# Tuning a nanobody against a Maribacter protein

The starting design is a 125-residue nanobody that sits against a largely helical surface of an N-terminal domain-containing protein from Maribacter.

Target: METAERKESIQEKRERLKDLSSRAKAIREELLKKCKTPQEVAELEAMSINDLIVKYIYQDEKNQIFNTFKGWIKNGFSVRKGEKAFLLWGRKKQTVEDAKGEEKTEELEFFPVTYVFSNLQVKAFSNGQN

Starting nanobody: QVQLVETGGGLVQTGGSLRLSCKASGRTKSINIMGWFRQAPGKERDFVAKIIVALGGTTYADSVKGRFTISRDNASNMVYLLMNNLKPEDTAVYYCAARSSGLGMDDPPERYAYWGQGTQVTVSS

Predicted starting complex, target first:
Amino acid sequence: METAERKESIQEKRERLKDLSSRAKAIREELLKKCKTPQEVAELEAMSINDLIVKYIYQDEKNQIFNTFKGWIKNGFSVRKGEKAFLLWGRKKQTVEDAKGEEKTEELEFFPVTYVFSNLQVKAFSNGQN
Amino acid sequence: QVQLVETGGGLVQTGGSLRLSCKASGRTKSINIMGWFRQAPGKERDFVAKIIVALGGTTYADSVKGRFTISRDNASNMVYLLMNNLKPEDTAVYYCAARSSGLGMDDPPERYAYWGQGTQVTVSS
């Protein structure tokens, strides 16, 4: 019983994200039925689809925080070599720089895939521990 | 379910320092990110700083980097903002905020479910 490992295509990644999104939305609907206070409702309604996927599907006792590669660098951490990313949706409207260095907004046809890493996949790159 | 209360605001002169405190109470175990926002009259609520509760990782707005320090005491559910070398431009109502999601990117005010009532900081010349 051998399986060949192959690189997942962008379309396959999008299909996994669509499935995750549907599961996360279903979880929100079930939780909303059980809310007892307006604050509980407001908390669930403040969550984006990405927030729902992270909180209810990706998070566990040890994988608590998720950020992009650049986001981790801003926090003083680097992603360990060889780590596999978690998938999330990127932004449909993106700010890009043209050849003159001026910013412009570009709207993509579909939400792109973006990649995040958990706190277990990173290490501090500063001088030490607090 | 989660209550946030800020203290420590006040009037200080340019170049002075203040330390703001935010106490979280209630269902605090679900909180993954805590931070500070500020709002000057007639302006939108702006990000100041945030801390990842479990890791202590911090992020600052460029305008306060090197002057402000966010920290947390996990045992007491306190978050602090030490503000040094204050400027008149730092005058605002400062709000403590929290979110339960562990997603640490692109977190505008709309992503924060819990807010304190704010504390006024006034920096005179």

All structures and effects here come from computational prediction, and real binding may differ. Numbering is sequential along each chain rather than by an antibody scheme, and residues are the binder's unless marked as the target's.

CDR3 supplies most of the interface. G102 and G104 form backbone-to-backbone hydrogen bonds with target F66, while L103, between them, nestles against target N50, V54, F66 and L88. R99 and R111 both form salt bridges with target D51, which also takes a hydrogen bond from S101. In CDR2, L55 rests on target W72 and N119, and in CDR1, N32 touches target I65.

## 1. R111A

R111A gives a large increase in predicted affinity and becomes the current lead. Alanine gives up the salt bridge to target D51, and G104 loses a hydrogen bond to target N67. In exchange, L55 reaches target F77 and S100 gains a backbone hydrogen bond to target K55. With R99 already serving that aspartate, a second arginine may have kept the loop from settling.

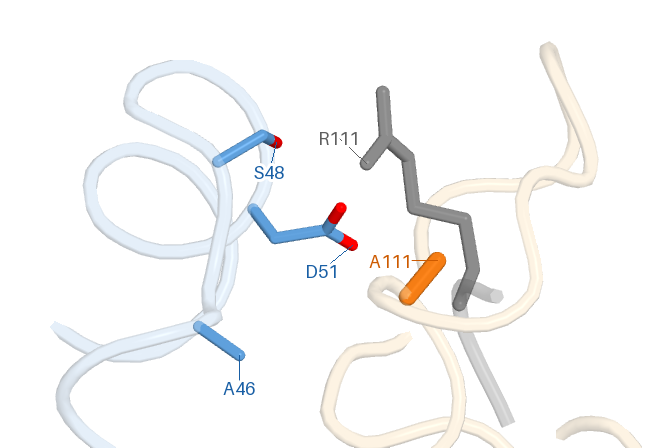
R111A beside target A46, S48 and D51, with the old side chain gray, the new one orange and target residues blue. Here and below, any dashes link polar atoms that lie close in one sampled model; the discussion ignores those that don't recur across predictions.

## 2. L55F

With L55F, predicted affinity decreases sharply. Leucine lies against the rings of target W72 and F77, whereas the phenylalanine mutant cannot be placed reliably. An aromatic patch might seem to invite another ring, but this one probably suits leucine's smaller, branched shape.

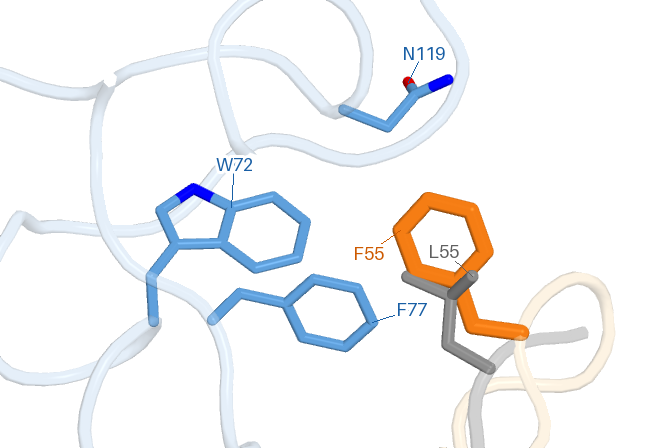
L55F with target W72, F77 and N119.

## 3. R99N+S101G+A111V

Combining R99N, S101G and A111V brings a large predicted loss. The salt bridge from R99 and hydrogen bond from S101 to target D51 both disappear, and none of the new residues keeps a stable contact. The nanobody shifts, also breaking a salt bridge between D106 and target R91. Abandoning target D51 is a plausible cause, though no substitution is tested alone.

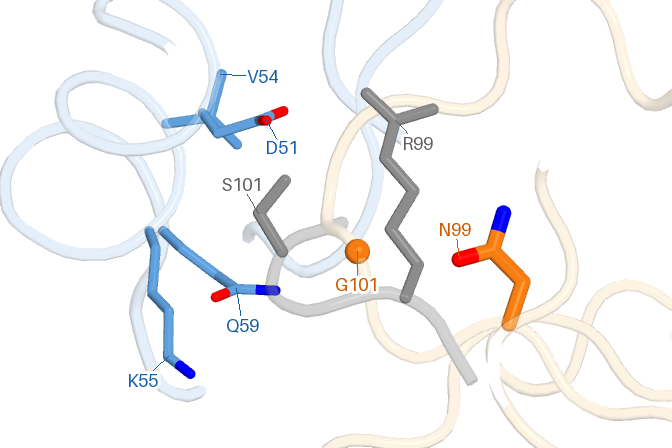
S101G and R99N with target D51, V54, K55 and Q59.

## 4. G57L+L103H+G104Q

For G57L+L103H+G104Q, predicted affinity falls steeply, and no dependable binding arrangement emerges. In the current lead, G57 only grazes target N75, but L103 and G104 sit at the heart of the site. Histidine brings polarity to target V54 and L88, and glutamine adds bulk where the backbone meets target F66. Either could be disruptive, as could the CDR2 change.

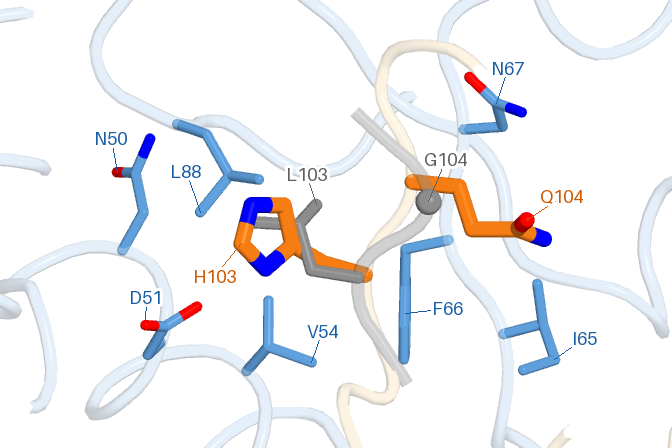
L103H and G104Q among target N50, V54, F66, N67 and L88.

## 5. S100T+G102T+G104S

The mutant S100T+G102T+G104S shows a large predicted loss, and its position on the target is uncertain. It replaces a serine that contacts target M47 and K55, along with both glycines that bond to target F66. Glycine allows close approach and unusual backbone angles, so one of these sites may need it, but this mutant cannot say which.

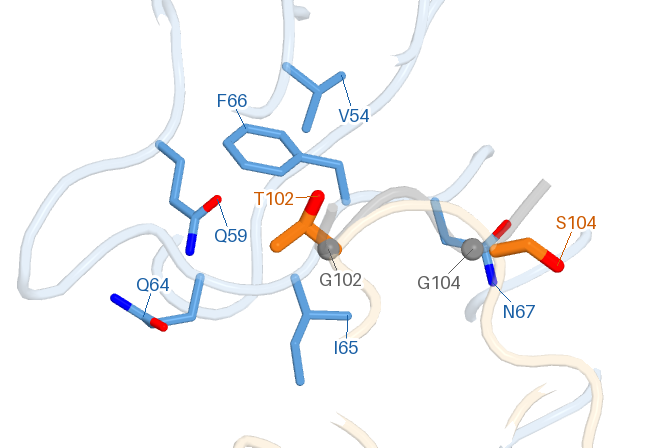
G102T and G104S near target Q59, I65, F66 and N67.

## 6. L103T

L103T greatly decreases predicted affinity. Leucine reaches target N50, V54 and L88, and with threonine no convincing complex forms. Threonine is shorter and, like the histidine tried earlier, more polar, which suggests that this spot needs a sizeable hydrophobic side chain.

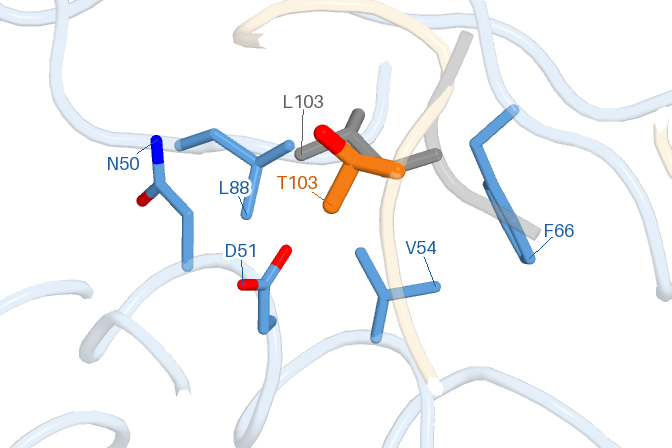
L103T with target N50, V54, F66 and L88.

## 7. G104T

A large predicted loss follows from G104T. Threonine keeps the backbone pairing with target F66 and adds hydrogen bonds to that residue's backbone and to target N67. Elsewhere, L55 leaves target F77 and S100 rearranges its hydrogen bonds. These contacts do not readily explain so large a loss. A side chain at 104 may strain the loop, which would also fit the glutamine and serine mutants.

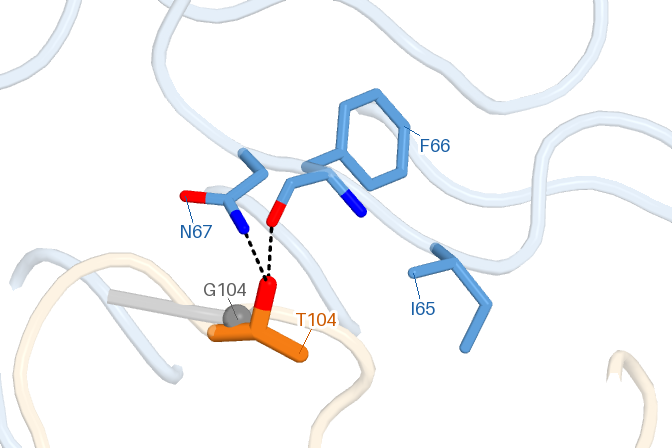
G104T alongside target I65, F66 and N67.

## 8. G102P

G102P leaves predicted affinity about the same, so R111A remains the current lead. Proline preserves the backbone bond to target F66 and trades a hydrogen bond to target Q59 for packing against target V54, K55 and Q59. The nanobody shifts, and K50 gains a hydrogen bond to target N75 while R99 loses its salt bridge. Gains and losses appear to cancel, so position 102 does not strictly need glycine.

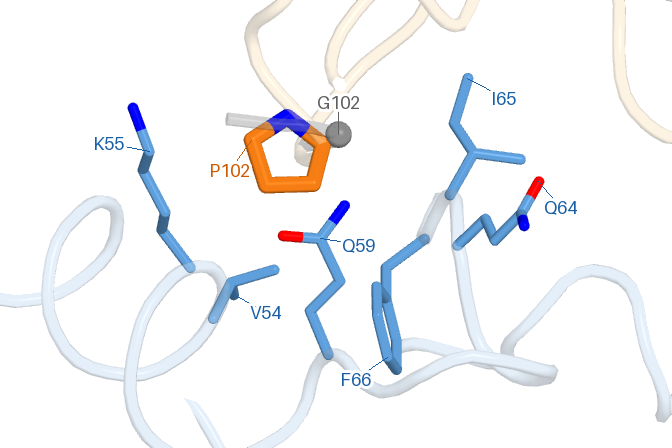
G102P with target V54, K55, Q59 and F66.

## 9. S101R

Predicted affinity increases with S101R, making R111A+S101R the current lead. Serine's hydrogen bond to target D51 becomes a salt bridge, and R99 gives up its own. As the nanobody repositions, N32 bonds to the backbone of target Q64, K50 bonds to target N75, and I33 replaces I52 against target I65. Reaching the aspartate from position 101 may let the other loops sit better.

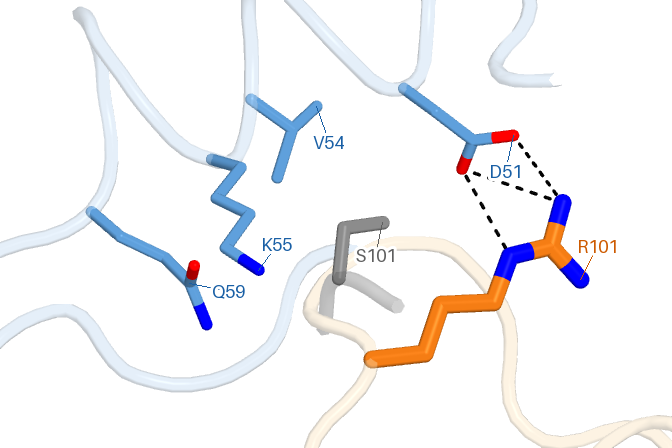
S101R near target D51, V54, K55 and Q59.

## 10. S100T

S100T makes no appreciable difference to predicted affinity and is not kept. Serine and threonine alike only brush target Q59, so the added methyl group probably has little to act on.

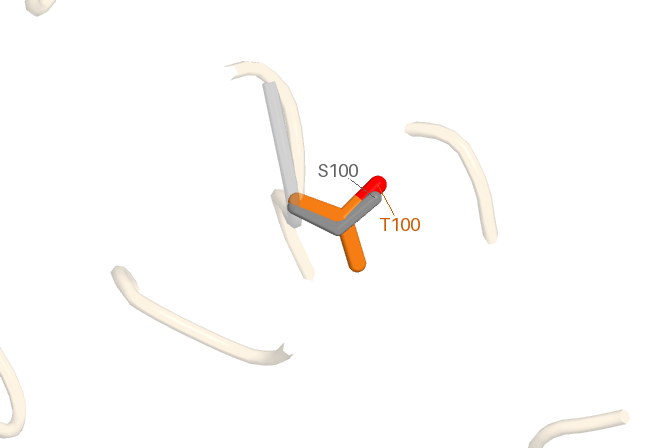
S100T, with no target residue near enough to draw.

## 11. N32S

N32S produces a large decrease in predicted affinity. Serine still touches target I65 but loses the hydrogen bond to the backbone of target Q64, presumably because it is shorter. CDR3 changes too: R101 leaves target D51 for target Q59 and Q64, and L103 loses target N50. These indirect effects may matter more than the missing bond itself.

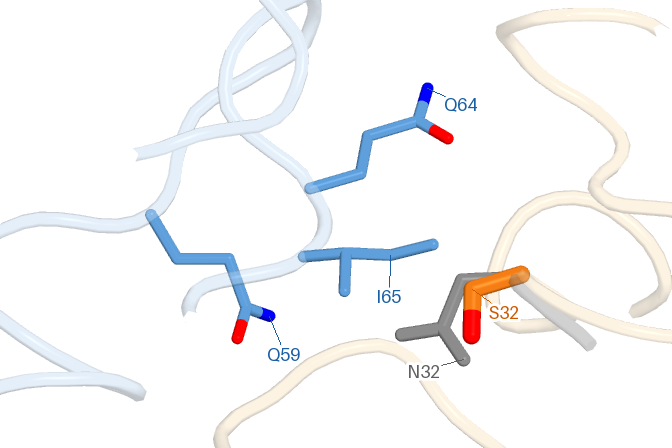
N32S beside target Q59, Q64 and I65.

## 12. K50R+G57T+G104N

Together, K50R, G57T and G104N cause a large predicted loss, leaving no trustworthy pose. In the current lead, K50 bonds to target N75, G57 skims target F77 and G104 pairs with target F66. The result fits the earlier replacements of G104, although the CDR2 substitutions may contribute.

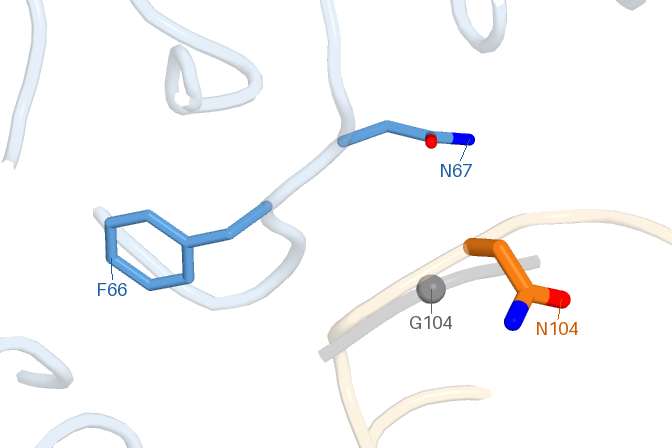
G104N with target F66 and N67.

## 13. R101K

With R101K, predicted affinity drops sharply. Lysine keeps the positive charge but hardly reaches target D51, and the salt bridge is gone. Arginine is longer, and its flat guanidinium group can offer a carboxylate paired hydrogen bonds, so reach and geometry seem to matter beyond charge.

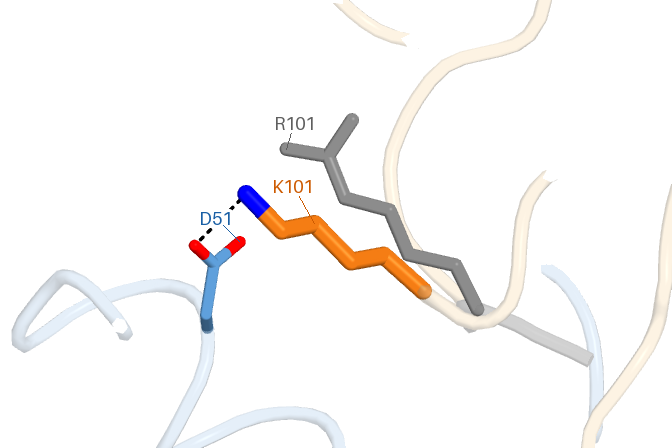
R101K and target D51.

## 14. G102E

G102E results in a large predicted loss. Glutamate keeps the backbone bond to target F66 and adds a salt bridge to target K55 and a hydrogen bond to target Q59, while N32 loses its bond to target Q64. The contacts alone do not account for the outcome. Stripping water from the carboxylate may cost more than its new partners repay.

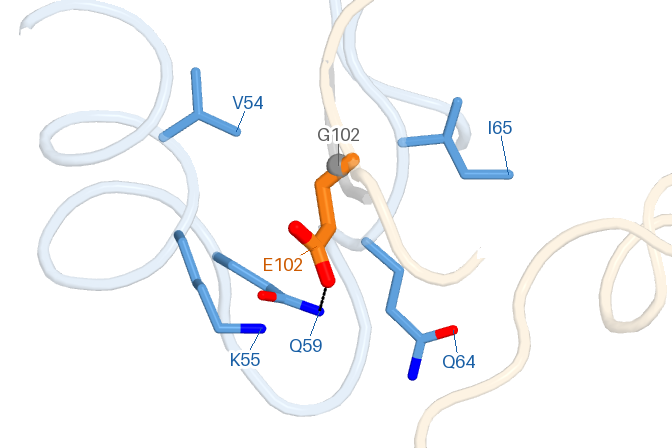
G102E among target V54, K55, Q59 and Q64.

## 15. A54V+S100T+G102T

A54V+S100T+G102T yields a predicted gain and becomes the current lead. Where alanine scarcely met target N119, valine packs against target Q64 and N119. T102 leans on target K55 and retains the backbone bond to target F66, while T100 makes no lasting contact. N32 loses its bond to target Q64, so that bond is dispensable here.

Since S100T alone is neutral, added packing at 54 or 102 is the likelier source of the gain, but the two cannot be separated. Both threonines also appear in mutant 5, which casts suspicion on G104S there, although that mutant also lacks R101 and V54.

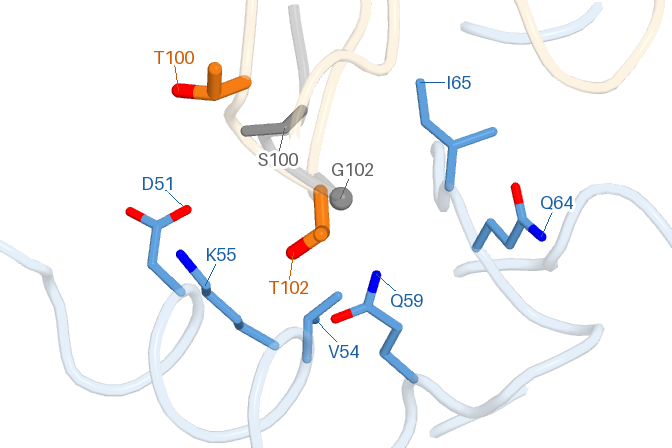
G102T and S100T with target D51, V54, K55 and Q59.

## What the target asks of a binder

The best design carries A54V+S100T+S101R+G102T+R111A and shows a large predicted gain over the start, with a confidently modelled interface.

Final nanobody: QVQLVETGGGLVQTGGSLRLSCKASGRTKSINIMGWFRQAPGKERDFVAKIIVVLGGTTYADSVKGRFTISRDNASNMVYLLMNNLKPEDTAVYYCAARTRTLGMDDPPEAYAYWGQGTQVTVSS

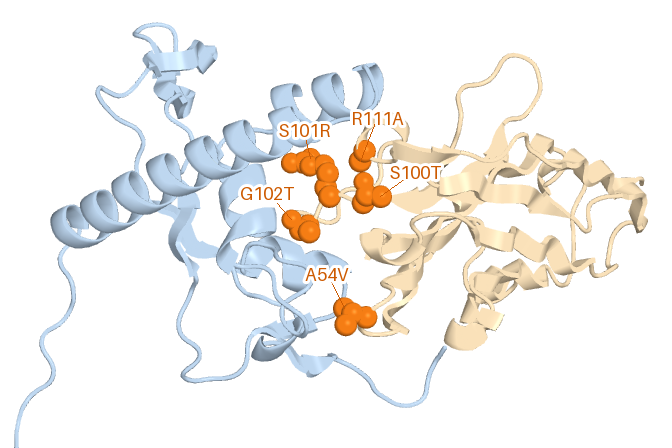
The final complex, with the target pale blue, the binder pale orange and side chains that differ from the start as orange spheres.

The predictions favor a CDR3 that pairs its backbone with target F66 through positions 102 and 104, with leucine at 103 against target V54 and L88. They favor glycine at 104 and arginine at 101 for target D51, with a small residue at 111. Position 102 can accommodate a compact, uncharged side chain.

Around this core, they favor leucine at 55 on target W72 and F77, and asparagine at 32 beside target I65. The best design also sets V54 against target Q64 and N119, bonds K50 to target N75, and rests I33 and M105 on target I65.

The predictions argue against phenylalanine at 55, serine at 32, lysine at 101, glutamate at 102, polar residues at 103 and every replacement tried at 104. Extra hydrogen bonds or salt bridges do not by themselves raise predicted affinity, so judge each substitution by how the whole interface responds.